Interviewer: The target is NapD, a bacterial chaperone, and the site is a face of beta strands with adjoining loops. The design is a 67-residue minibinder.

Target sequence: MPIFSYLAIPEKNAVDEMCAELEATPHCEVITADKKEVVILVTDTPDNDTEEKLQQQLKNIKSLQSLSMTFGHADEELTREAQG

Starting binder: QNFYEFLAWEILAKYGDDLREVLIKAMETVERKAKNTKDPEKRRYYEMLYLVFRNLLRGVEEVLRSQ

Here is the predicted structure of the unmutated complex.
Amino acid sequence: MPIFSYLAIPEKNAVDEMCAELEATPHCEVITADKKEVVILVTDTPDNDTEEKLQQQLKNIKSLQSLSMTFGHADEELTREAQG
Amino acid sequence: QNFYEFLAWEILAKYGDDLREVLIKAMETVERKAKNTKDPEKRRYYEMLYLVFRNLLRGVEEVLRSQ
């Protein structure tokens, strides 16, 4: 069950469009504050295939200026070879 | 991780006050998701996200204070 978080920066004057597109996208939780200049996106997908397709979909959103992963995978914490 | 240090600096230059508020709301959101889920592995993921956001928030607050 992949859970990822991202910092999403919208294109100029496109924050409402970006949020609308993200909120309409399955498996996406959009977190904003009053100024609504930057957004945190949390994704919670049922499997890796759905997660991969979601990332491709997010890449195609034109209202996004940048999408930077703030926490992703947590594979080490998901018990898969977490030895450092 | 160096990645989050880089984000904090450049993002803080432009979005510092908003980022602080968004991180606080994100912590509340994932805390609520952790509390409400019946899946213990999903709960663990959201608890880890809470810690990640808290660390980012502390970094944001430290940089804002030093400005």

How do they meet?

Designer: Every structure and binding outcome here comes from computation, not experiment. Two binder helices cover the target's hydrophobic Ile31, Val38, Ile40, Val42 and Phe71, with salt bridges to its Glu29 and Asp44. Each mutant is compared with the parent sequence, meaning the best design so far.

Interviewer: Is Tyr45Ala, in the binder's second helix, good or bad for binding?

Designer: Good, by prediction. Tyrosine lies against target Met1, Ile3 and Leu78, while alanine keeps Ile3 and meets target His73. Removing the bulky ring may let the helix settle more comfortably. Tyr45Ala is carried forward.

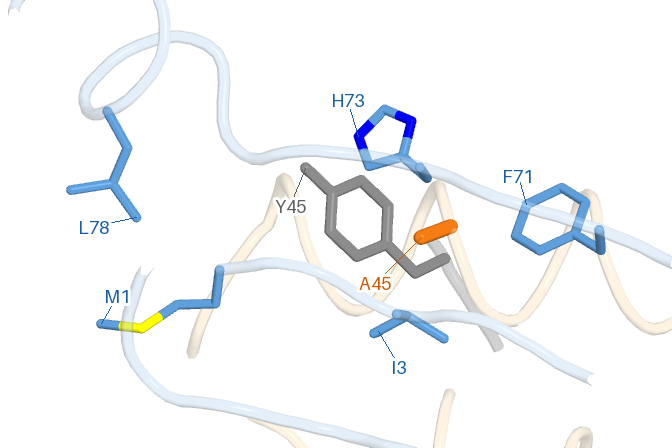
Tyr45Ala near target Met1, Ile3, His73 and Leu78, with the old side chain gray, the new one orange and target residues blue. These views use one predicted model apiece and draw its polar contacts as dashes; some don't hold up in repeat predictions, and the text doesn't count them.

Interviewer: Does binding go down with Thr29Ile, Asp39Ser and Phe53Tyr?

Designer: No, it is predicted to stay level. Binder position 29 still meets target Ile31, and loop position 39 only grazes target Met1. Tyrosine's hydroxyl adds a hydrogen bond to target Ser5, without net benefit. The parent sequence stays.

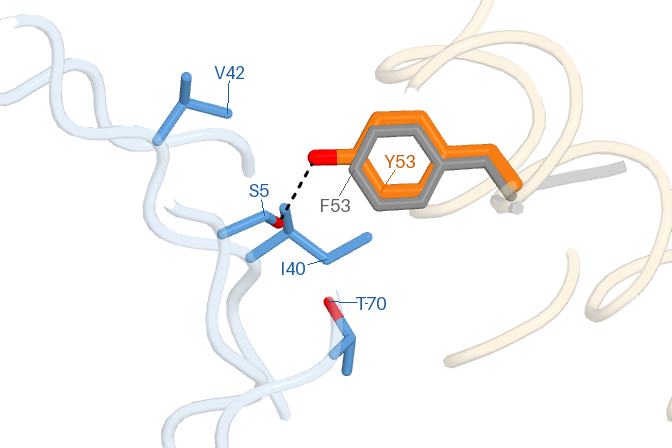
Phe53Tyr beside target Ser5, Ile40, Val42 and Thr70.

Interviewer: Does a mutant with Leu23Met, Lys33Val and Tyr46Phe retain, exceed or fall short of the parent sequence's binding?

Designer: It falls short in the prediction. Methionine keeps the contact with target Ile40, but valine loses the salt bridge to target Glu29, and phenylalanine cannot hydrogen-bond to target Asp44. The polar losses may matter, though no change is isolated.

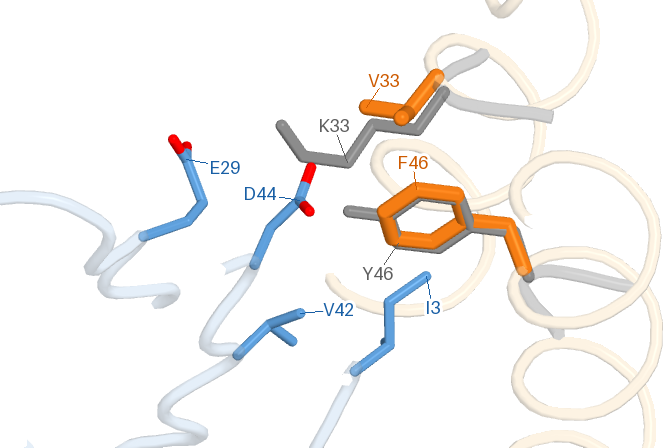
Tyr46Phe and Lys33Val with target Ile3, Glu29, Val42 and Asp44.

Interviewer: Are Glu41Pro, Val52Met and Phe53Leu, all in the second helix, expected to increase affinity?

Designer: No, it is expected to stay about the same. Proline removes a negative charge near target Asp75 and Glu76, and methionine reaches target Thr70 as well as Phe71. Leucine, however, leaves target Ser5 and only brushes Ile40. Gains and losses may cancel.

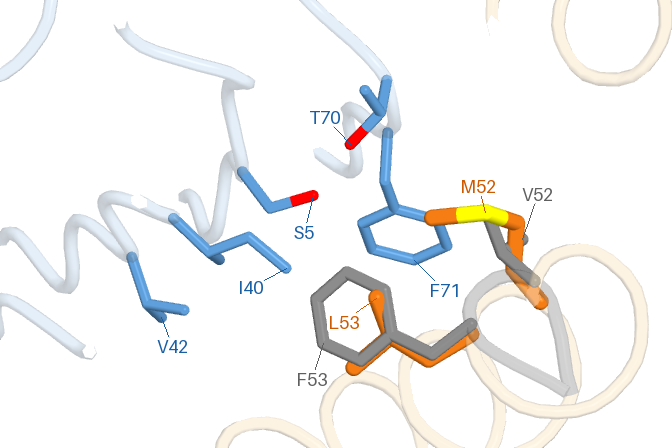
Val52Met and Phe53Leu with target Ser5, Ile40, Thr70 and Phe71.

Interviewer: Good or bad for binding: Asp17Glu with Asp18Glu, in the first helix?

Designer: Neither, as modelled. Binder position 17 loses its salt bridge to target Lys35. The longer side chain at 18 touches more of that target loop, and its hydrogen bonds shift from the backbone of Glu37 and Val38 to that of Lys36 and Glu37.

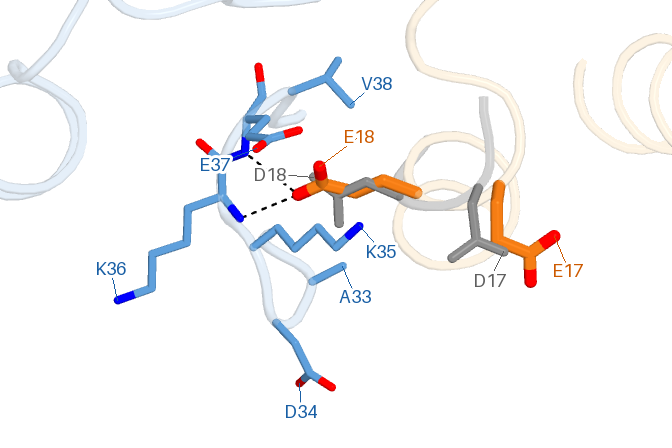
Asp17Glu and Asp18Glu beside target residues Ala33 through Val38.

Interviewer: After Asp39Asn and Ala45Asp, does binding drop?

Designer: No, predicted binding holds. Asparagine rests more fully on target Met1, and the new aspartate hydrogen-bonds to target His73, while binder Leu56 leaves target Thr70. The added bond may only repay the cost of stripping water from a charged group.

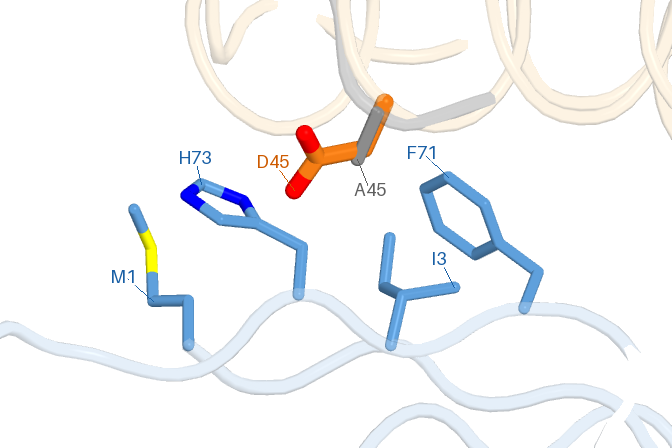
Ala45Asp among target Met1, Ile3, Phe71 and His73.

Interviewer: Does Leu19Ala match, beat or trail the parent sequence?

Designer: It roughly matches it in computed binding. The shorter first-helix side chain hardly reaches target Val38, but binder Val22 picks up that contact. Small rearrangements nearby seem to compensate.

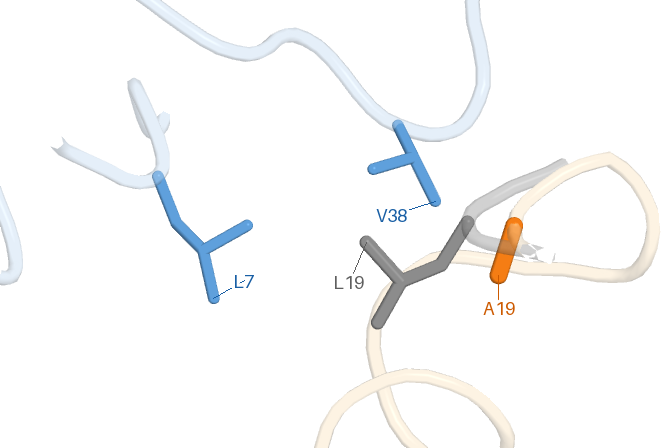
Leu19Ala with target Leu7 and Val38.

Interviewer: Should Glu5Val with Leu56His raise affinity?

Designer: Yes, an increase is expected. Glutamate, in a loop near the binder's N-terminus, has no stable contact, whereas valine sits against target Thr70 and pairs with it backbone to backbone. Binder Gln1 and Asn2 gain hydrogen bonds to target Ala74 and His73, respectively. Histidine in the second helix touches target Thr70 less than leucine does. Valine favors extended backbones, so it may help the N-terminus lie along the target's strand, but the changes aren't separated. Both are carried forward.

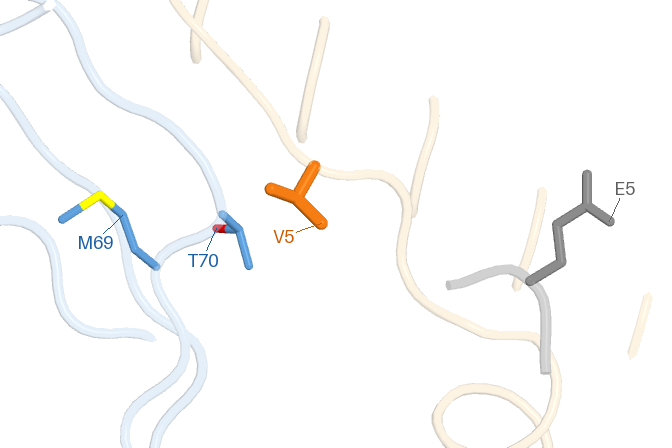
Glu5Val near target Met69 and Thr70, with the old binder laid onto the new pose.

Interviewer: Are Glu21Met and Glu41Gln good or bad for binding?

Designer: Neither, the prediction says. Methionine removes a like charge near target Asp34 but scarcely reaches target Ala33. Glutamine trades target His73 for Met1. Neither binder charge appears essential.

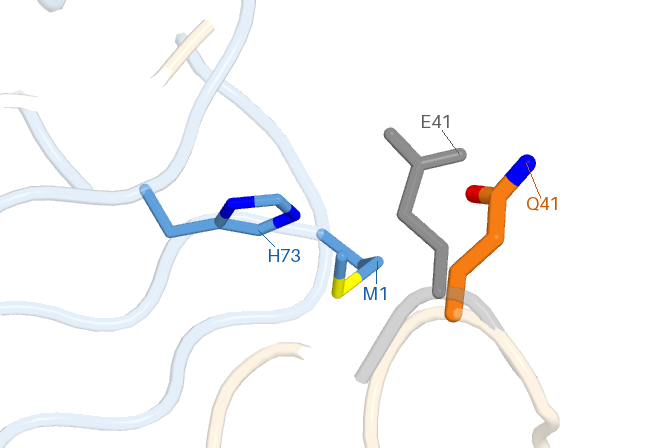
Glu41Gln with target Met1 and His73.

Interviewer: Does binding fall with Phe3Ile, Ala45Gln and Leu49Ser?

Designer: Yes, it is predicted to fall. Phe3, in the binder's N-terminal strand, touches target Phe4, Met69, Phe71, Gly72 and Ala82. Isoleucine keeps only Gly72, including the backbone bond. Serine gives up leucine's contacts with target Ser5 and Val42, while glutamine keeps alanine's partners. Lost hydrophobic packing at either position is a plausible cause.

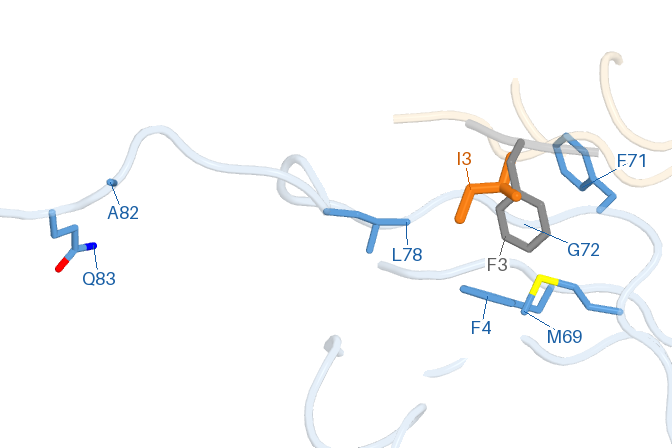
Phe3Ile among target Phe4, Met69, Phe71, Gly72 and Ala82.

Interviewer: Does Tyr4Lys retain, exceed or fall short of the parent sequence's binding?

Designer: It falls short, as modelled. Tyrosine rests on target Phe71, whereas lysine only skims target Thr70. The binder's first two residues also lose their hydrogen bonds to target Ala74 and His73, suggesting that the ring helps hold this strand in place.

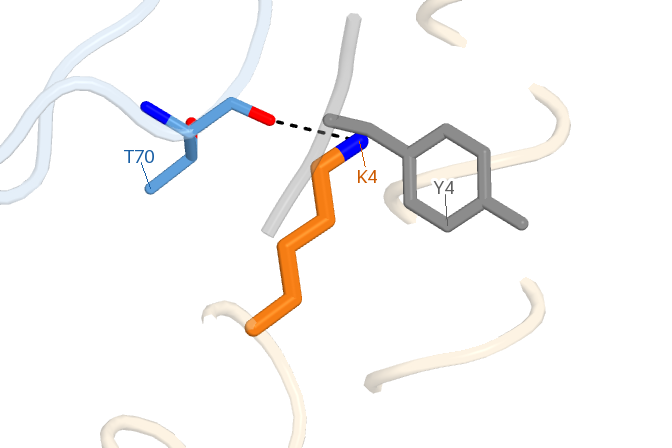
Tyr4Lys near target Thr70, with the old binder laid onto the new pose.

Interviewer: Is Lys33Glu expected to increase affinity?

Designer: No, little difference is expected. A salt bridge from the first helix to target Glu29 gives way to two neighboring negative charges, so the contacts alone would suggest a loss. The bridge apparently contributes little, which weakens it as an explanation for the earlier Lys33Val combination.

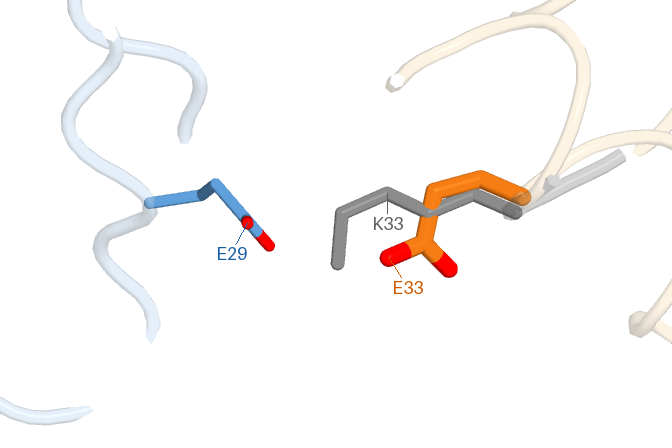
Lys33Glu beside target Glu29.

Interviewer: Good or bad for binding: Asn2Ser, Ala26His and Phe53His?

Designer: Bad, with a large predicted loss. Serine keeps the hydrogen bond to target His73. Binder Ala26 faces target Ile31 and Ile40 from the first helix, and histidine there extends to target Val42, possibly forcing a polar ring into a tight hydrophobic spot. Histidine at 53 loosens contact with target Ser5 and Ile40. This mutant alone cannot assign the blame.

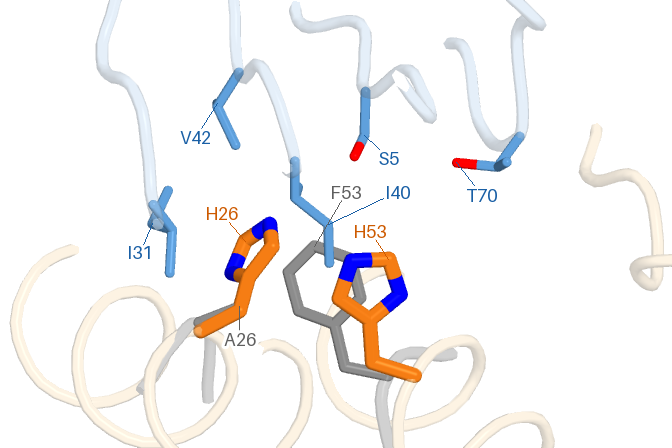
Ala26His and Phe53His with target Ser5, Ile31, Ile40 and Val42.

Interviewer: Does binding weaken after Lys25His?

Designer: No, it stays level in the prediction. Lysine, in the first helix, only brushes the target. Histidine hydrogen-bonds to the backbone of target Thr32 and leans on Ala33, while binder Tyr15 leaves target Glu37. Added contacts need not mean an overall gain.

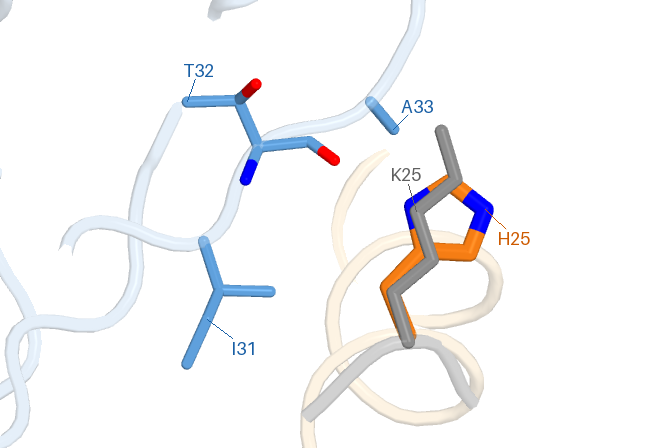
Lys25His beside target Ile31, Thr32 and Ala33.

Interviewer: Does Val30Ile with Phe53Thr match, beat or trail the parent sequence?

Designer: It about matches its predicted binding. Valine grazes target Val42 and phenylalanine covers target Ser5 and Ile40, yet neither replacement holds a lasting contact. The ring seems dispensable, which shifts suspicion toward Ala26His in the earlier combination.

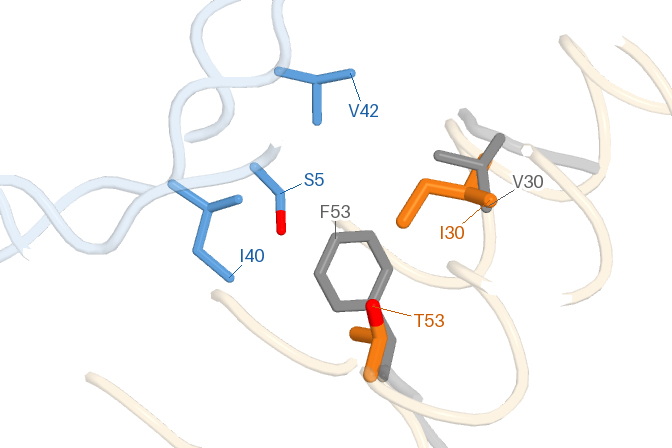
Phe53Thr and Val30Ile with target Ser5, Ile40 and Val42.

Interviewer: Should Asn2Ile with Leu7Lys raise affinity?

Designer: No, a decrease is expected. Isoleucine's side chain cannot make asparagine's hydrogen bond to target His73, and lysine in the binder's loop loses faint contacts with target Leu7 and Thr70. Binder Val5 also loses its backbone bond to target Thr70, so the pair may unsettle the strand pairing.

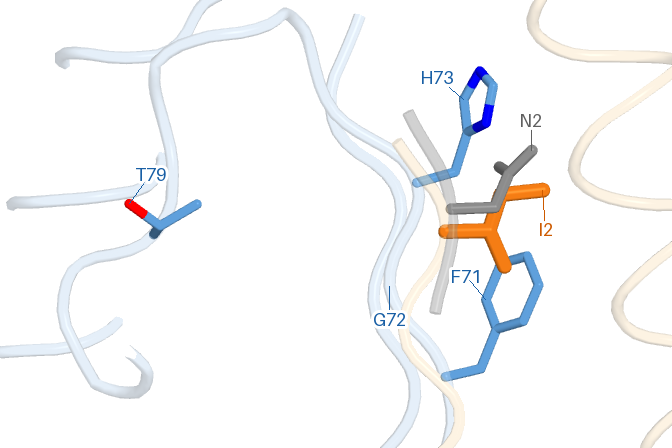
Asn2Ile near target Phe71, Gly72, His73 and Thr79.

Interviewer: Are Gln1Ser, Asn2Ser and Met48Phe good or bad for binding?

Designer: Good, according to the prediction. Binder Ser1 keeps the backbone pairing with target Ala74 and adds hydrogen bonds to that backbone and to target Thr79. Binder Ser2 preserves the bond to target His73, and phenylalanine replaces methionine against target Phe71. The new bonds may anchor the strand's tip, though credit belongs to the set. All three are carried forward.

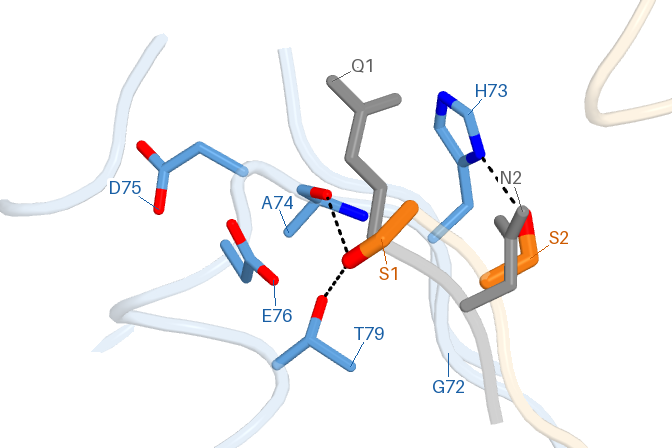
Gln1Ser and Asn2Ser with target His73, Ala74 and Thr79.

Interviewer: Does binding go down with Leu12Met and Phe48Asp?

Designer: No, computed binding stays level. Neither residue at binder position 12 makes a persistent target contact, and aspartate in the second helix still meets target Phe71. An aromatic ring at 48 therefore looks unnecessary. The parent sequence stays.

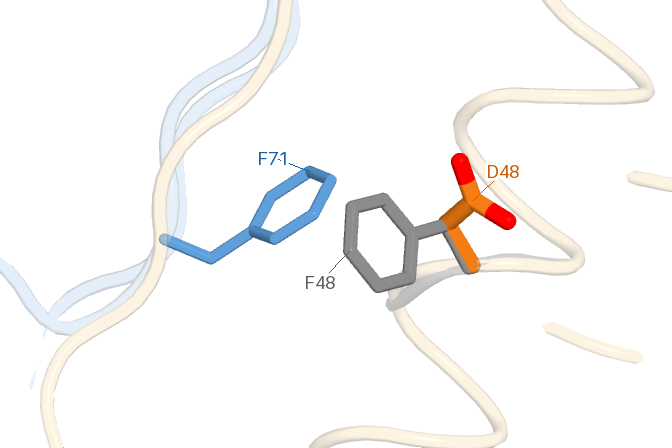
Phe48Asp beside target Phe71.

Interviewer: Does Ala26Phe retain, exceed or fall short of the parent sequence's binding?

Designer: It is predicted to fall far short. The ring adds target Ser5 and Val42 to alanine's partners, Ile31 and Ile40, but binder Ser1 loses its bonds to target Ala74 and Thr79. Bulk here probably shifts the binder enough to disturb its distant strand. Together with the Ala26His combination, this points to size more than polarity.

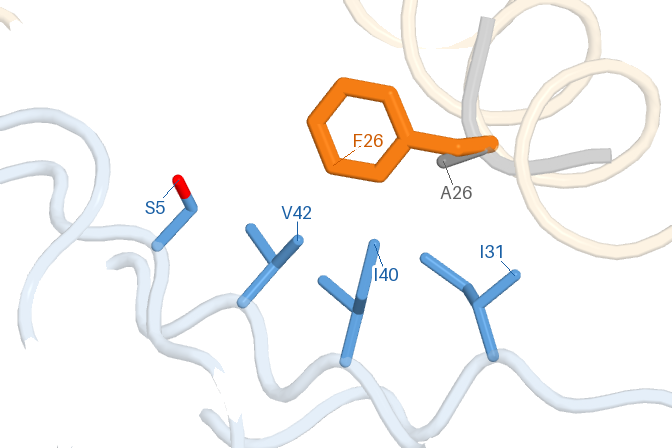
Ala26Phe among target Ser5, Ile31, Ile40 and Val42.

Interviewer: Which design is best overall?

Designer: The one carrying Gln1Ser, Asn2Ser, Glu5Val, Tyr45Ala, Met48Phe and Leu56His. Its predicted binding is far better than the starting binder's, and its interface is modelled with confidence.

Final binder: SSFYVFLAWEILAKYGDDLREVLIKAMETVERKAKNTKDPEKRRAYEFLYLVFRNHLRGVEEVLRSQ

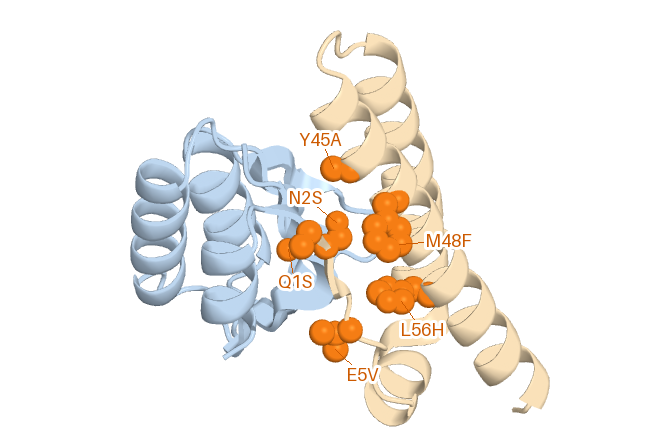
The final complex, with the target pale blue, the binder pale orange and side chains that differ from the start as orange spheres.

Interviewer: What does this target want from a binder?

Designer: The predictions favor an N-terminal stretch paired with the target's backbone at Thr70, Gly72 and Ala74. On the binder, that goes with small hydrogen-bonding side chains at positions 1 and 2, aromatic rings at 3 and 4, and valine at 5. Of these, only position 4 is changed in isolation.

In the helices, they favor alanine at 26, facing target Ile31 and Ile40, and something smaller than tyrosine at 45. Binder Leu49, against target Val42 and Phe71, and binder Tyr46, bonded to target Asp44, look worth keeping, though that evidence comes from combined changes. The binder's charges at 21, 33 and 41 and its rings at 48 and 53 appear more negotiable.

The predictions disfavor bulk at 26 most strongly, followed by changes that loosen the strand or strip hydrophobic packing around it.